Engineer: How does a small helical protein grip a surface made mostly of methionines, alanines, valines and aromatic rings, where burying nonpolar area depends on matching shapes? That is the problem at this site on SETD4 from Symbiodiniaceae.

The target sequence is MATAAVQVQADDHLQLAPDEVRSYLDDAGFASVYLKGTEYGMPVMFLQAADAEITDQALNTALASMGAVLREKVDFALCYDLRDLRTPSMHNSSTIIKWMNDDEMSPLLSQHALVTCVMVQNSFAGMAVSGCTYVIQKLCSAAKPMAVVYTEEERDNFLREAIKQVKARRAQDATGEIKE

Our starting binder, a 75-residue minibinder, is SDEELEQRALAVLAEGYMEAVERYGKPPDEAAREVLGPYVAFLAGFDDPPEEEFEALVEEYKRKVREKVEELRRQ

Predicted starting complex, target first:
């Protein structure tokens, strides 16, 4: 029998039931990366930061894991849960920007990462994280719906509404409304 | 380069500042704090600095952003 890997690549789309999780990076230093099904009609990719040193190796591993999600070529909302994130360096920021502008990653991000939610602490550290994230996002992406939130309730409320709006916009575009 | 990245970051901040003041009519000091505060907090690190040090950094970046605004308008 042919390997399951070949058969999986022939399938159109990864589909996840609500709350079903597919892990791409499990507890590898400063971050976990996983895709979680929702009842909103689109899965959410989570990057969950831990209170750990951000080494070059750990950062590149997390970015590669996000790349693996992108290569599934399914539409998703992004949630960066940075409430436990330690201070990133300017070098870390430069690495992220270079990755986001990569010839393979940039079109995948543009096409499939449709919403961004950033979770930070309501603190000086959270303000610092949000400032870094704002500049990176503006440098690297066409404007997408984005929110900075403090709680899971705020996150869920934003994601539900933003995903609904994006899906409505795309359904209009698919019916031949060409402008904008 | 790091210096090129900083200039691009200043341009992003300058555009945000100009939008807050010119389109939304915010007082310049309020617009500067709202747009620059988070970025200045990032530059200061995650340790909460004394209020006076944070404010000094904000004032330094207000000057840099205003210089960037002038530069952009000459283009």

Analyst: Every structure and binding outcome here is computed, and none is measured. The binder's first helix lies against target Y134, K138 and L139. Its second helix and the following loop cover target M90 and the helix running from F124 to V135.

Engineer: With that as the working design, is R8K+L13K+F42I favourable for binding?

Analyst: No, it is predicted to be strongly unfavourable. Binder R8 rests on target L139, L13 grazes V135, and F42 sits against M90, A128 and C132. The variant has no reliable placement, so its new contacts are unknown. Losing the broad ring at 42 may matter, as may putting a charge near V135.

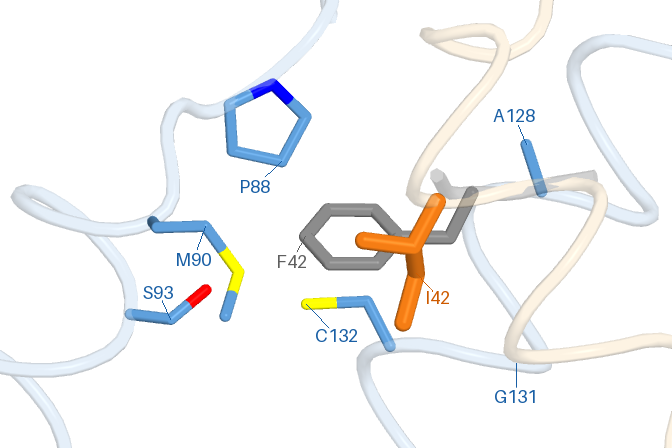
F42I laid onto the earlier pose near target M90, A128 and C132, with the old side chain gray, the new one orange and target residues blue. The close-ups each come from a single predicted structure, whose polar contacts are dashed; a bond that most other predictions lack is treated as absent in the text.

Engineer: Would you expect Y39L+F46S to loosen the hold?

Analyst: Yes, the predicted hold loosens greatly, leaving no dependable pose. Binder Y39 covers target V135, while F46 reaches from the loop to T87, P88, A125, A128 and V129. A small, polar serine probably cannot fill that space, though Y39L could also contribute.

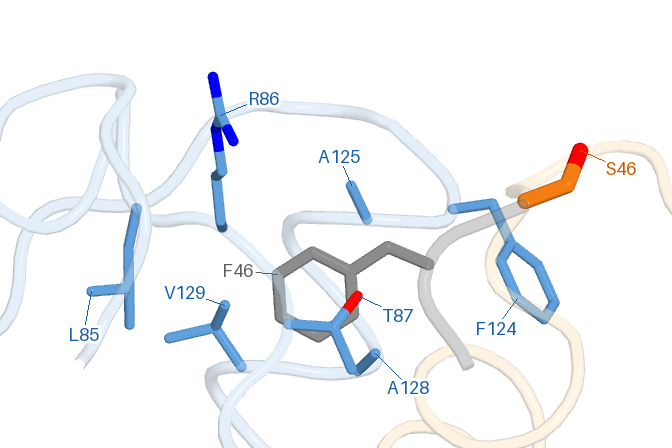
F46S laid onto the earlier pose near target T87, A125, A128 and V129.

Engineer: Assess whether Y39V+F42M damages binding.

Analyst: It does; predicted binding suffers badly. Both new side chains are nonpolar, but the flat rings against target V135 and the M90, A128 and C132 patch are gone, and the docking becomes uncertain. I infer that hydrophobicity alone is not enough in at least one of these places.

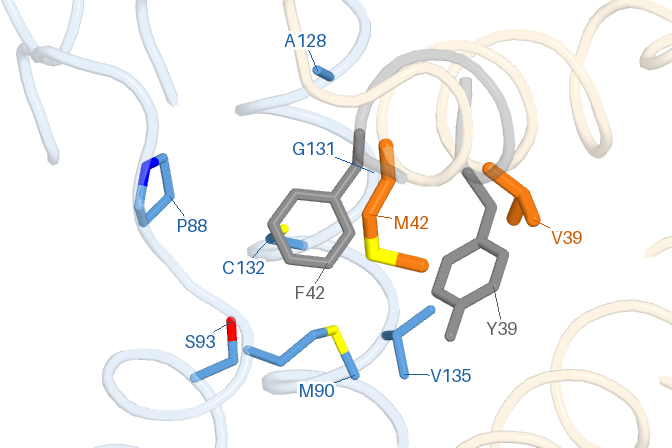
F42M and Y39V near target M90, A128, C132 and V135.

Engineer: Before I put G16A+G37E on the order sheet, does it hurt binding?

Analyst: No, it is predicted to help, and it becomes the working design. Binder A16 only grazes target Y134, as the glycine did, but E37 lies against M127, which G37 hardly reached. Glutamate's methylene groups can offer methionine a nonpolar surface. Replacing flexible glycines may also steady both helices, so neither substitution gets sole credit.

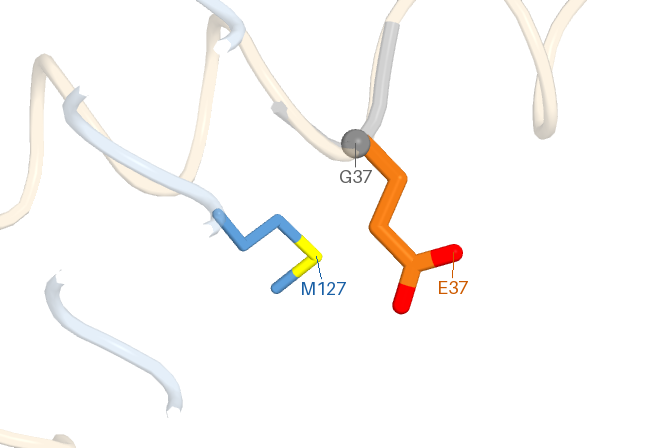
G37E beside target M127.

Engineer: Is the D29E+F42W variant a better binder than the working design?

Analyst: No, they are predicted to be on par, so we keep the working design. Binder position 29 has no lasting target contact either way. W42 keeps target A128 and C132 but exchanges P88 and M90 for S93 and V135. The larger ring seems to fit, trading contacts without a net gain.

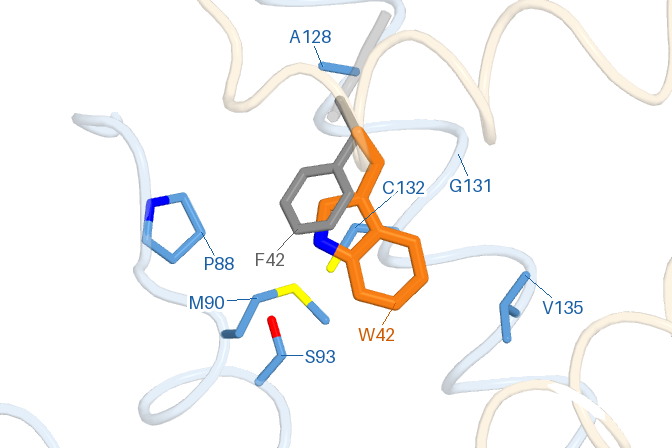
F42W near target M90, S93, A128, C132 and V135.

Engineer: Imagine a variant differing only by V12F+Y39F+F46L. How would its affinity compare?

Analyst: Its predicted affinity is much lower, with no trustworthy pose. Binder V12 nestles among target Y134, K138 and L139, where phenylalanine may be too bulky. Position 39 also loses its hydroxyl, and 46 loses the ring that lies between target R86 and V129. Any of these could be responsible.

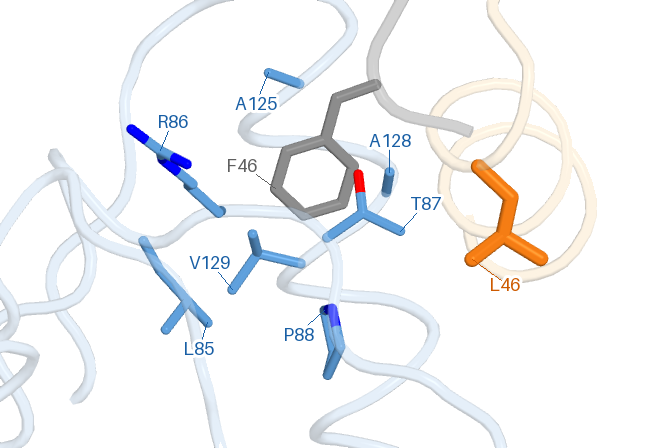
F46L laid onto the earlier pose near target R86, T87, P88 and V129.

Engineer: Is E37D+A41F+F42W a favourable change?

Analyst: No, it is computed to be highly unfavourable, with no settled binding position. Binder A41 lies close against target F124, M127 and A128, so a phenyl ring might wedge the helices apart. Aspartate at 37 also has less reach toward M127. W42 is a weaker suspect, having been tolerated earlier.

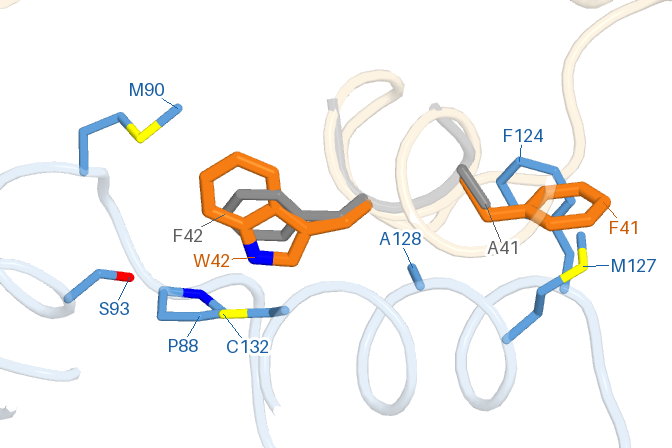
F42W and A41F laid onto the earlier pose near target M90, F124, M127 and A128.

Engineer: Does L5W+Y39N loosen the hold?

Analyst: Yes, sharply, according to the prediction, and no convincing pose remains. In the working design, binder L5 meets target M90 and S94, where tryptophan may crowd the surface. Asparagine at 39 would give V135 a short polar neighbour in place of a ring.

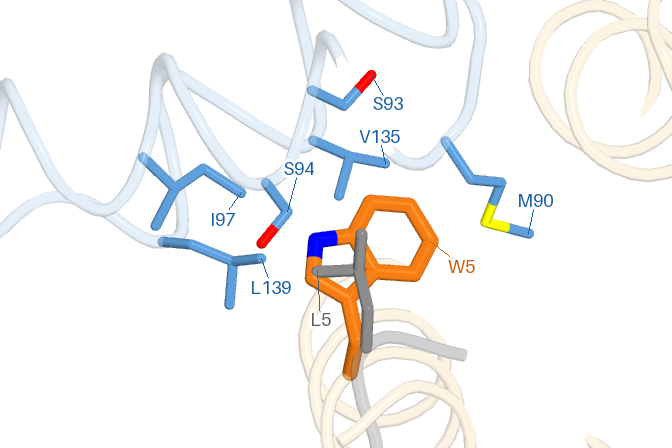
L5W near target M90, S93, S94 and I97.

Engineer: Assess A41M+F42W+F46Y for damage to binding.

Analyst: Predicted binding suffers severely, and the placement is unresolved. Methionine again adds bulk where binder A41 faces target F124, M127 and A128. Tyrosine keeps the ring at 46 but may bury an unpartnered hydroxyl near P88 and V129. Both explanations remain guesses.

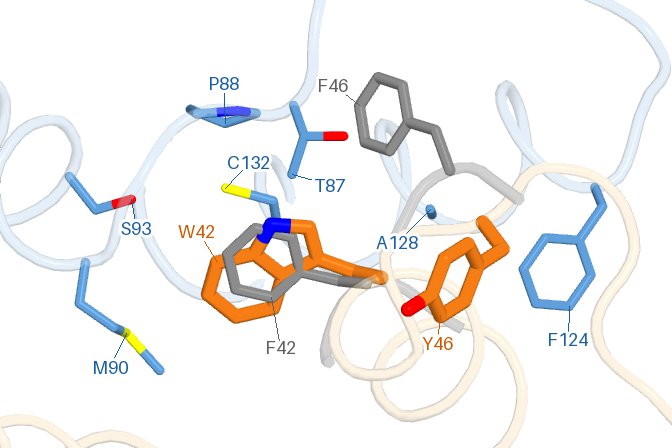
F46Y and F42W laid onto the earlier pose near target T87, P88, M90 and A128.

Engineer: If I order V12F+A41G, does binding suffer?

Analyst: Yes, the predicted loss is large, with no credible docking. V12F again puts a ring into valine's place by target Y134, K138 and L139. Glycine at 41 removes the methyl facing F124, M127 and A128, and may weaken the helix. Alanine may be just the right size, though its substitutions all come with others.

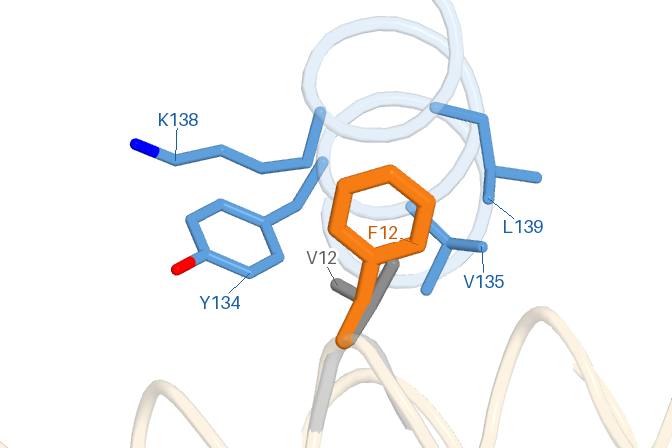
V12F laid onto the earlier pose near target Y134, K138 and L139.

Engineer: Is P38N+F42W+D48L a better binder than the working design?

Analyst: No, it is predicted to be far poorer and cannot be placed reliably. Binder P38 touches target M127, and D48 touches F124. Asparagine gives up proline's rigid nonpolar ring, while leucine may disturb a loop that prefers a polar residue at 48.

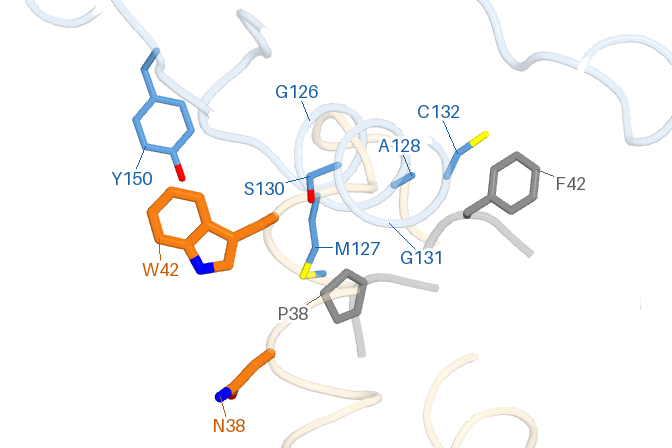
F42W and P38N laid onto the earlier pose near target M127, A128 and C132.

Engineer: How would affinity compare with only F42I+D48L+F54Y changed?

Analyst: Computed affinity falls steeply, and the pose is uncertain. Binder 42 again loses its ring against target P88, M90, A128 and C132. D48 and F54, on the third helix, both touch F124, so its surroundings change from two directions. The causes cannot be separated.

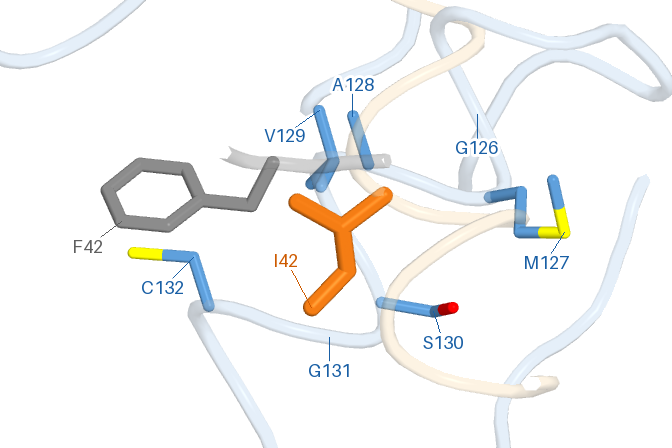
F42I laid onto the earlier pose near target M127, A128 and C132.

Engineer: Is F42W+L43Q favourable?

Analyst: Yes, it is predicted to be strongly favourable, and it becomes the working design. Binder W42 hydrogen-bonds to the backbone of target P88, which phenylalanine's ring cannot do, and lies against M90, S93, A128 and C132. Q43 only skims M90, as leucine did. Binder D2 also gains contact with M90, and A9 with V135.

F42W with D29E brought no predicted gain, so the credit belongs to this pair. Q43 may let the indole settle differently, but its own contacts do not show how.

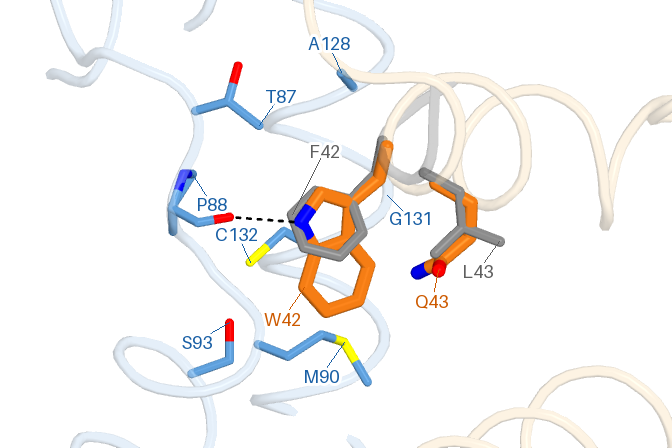
F42W and L43Q near target P88, M90, S93 and C132.

Engineer: Would you expect W42F+F54I to loosen that hold?

Analyst: Yes, the modelled hold is much looser, with no dependable arrangement. Phenylalanine at 42 lacks the NH that bonds to target P88, and isoleucine at 54 removes a ring from against F124. Either loss could matter.

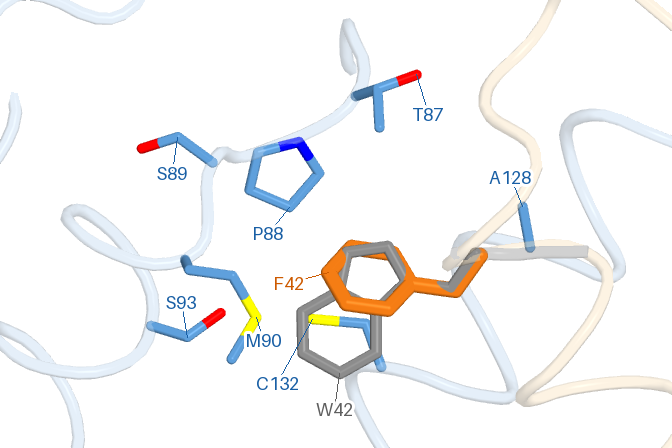
W42F near target P88, M90, S93 and C132.

Engineer: Assess whether E6A+D47E+D48R damages binding.

Analyst: It doesn't; predicted binding improves, so all three substitutions are carried forward. Binder position 6 still only brushes target M90. E47 lightly touches F124, which D47 did not steadily reach, and R48 keeps the F124 contact. Binder A16 now rests on Y134. Arginine's long chain and flat charged tip can suit an aromatic neighbour, but the contacts do not single out a cause.

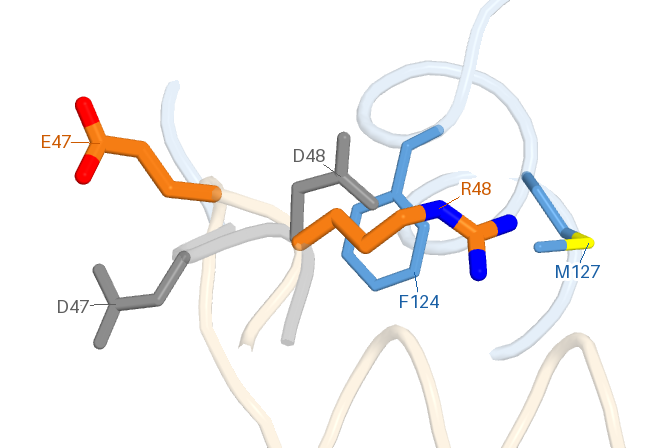
D48R and D47E near target F124 and M127.

Engineer: Before P38L+W42F goes on the order sheet, does it hurt binding?

Analyst: Yes, predicted binding suffers heavily, with no reliable pose. Binder W42 bonds to the target P88 backbone and spans M90, S93, A128, C132 and V135. Phenylalanine cannot make that bond, while leucine at 38 may reshape the helix beside M127. Both W42F variants fare badly, which supports tryptophan without isolating its effect.

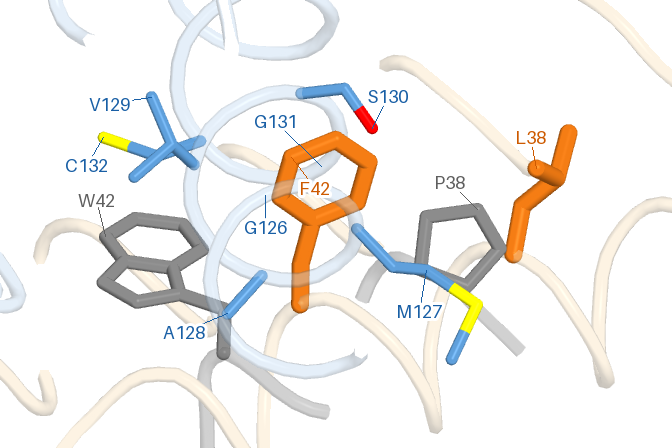
W42F and P38L laid onto the earlier pose near target M127, A128 and C132.

Engineer: Which design is best overall?

Analyst: The one carrying E6A+G16A+G37E+F42W+L43Q+D47E+D48R. It is predicted to bind far better than the start, with a confidently modelled interface.

Its sequence is SDEELAQRALAVLAEAYMEAVERYGKPPDEAAREVLEPYVAWQAGFERPPEEEFEALVEEYKRKVREKVEELRRQ

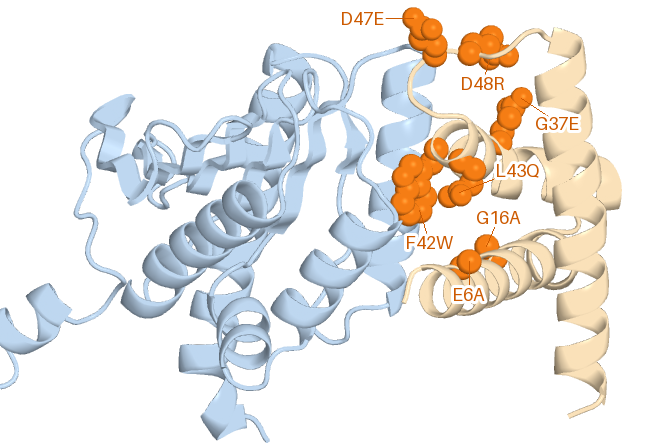
The final complex, with the target pale blue, the binder pale orange and side chains that differ from the start as orange spheres.

Engineer: What does this target want from a binder?

Analyst: The predictions favor an aromatic centre. Binder W42, paired with Q43, covers the target patch around M90, A128 and C132 and hydrogen-bonds to the P88 backbone. Y39 covers target V135, and F46 meets R86, T87 and A125.

Around that centre, they favor compact binder residues where the fit looks close: V12 by target Y134, K138 and L139, A41 by F124, M127 and A128, and P38 by M127. Binder L5 and A9 add nonpolar contact at target M90 and V135. At the edges, long charged chains appear to suit, with binder E37 on target M127 and R48 joining P49 and F54 around F124.

They argue against removing the central rings, enlarging binder 5, 12 or 41, and replacing P38. Because every variant combines substitutions, these preferences are firmer as a pattern than at any single position.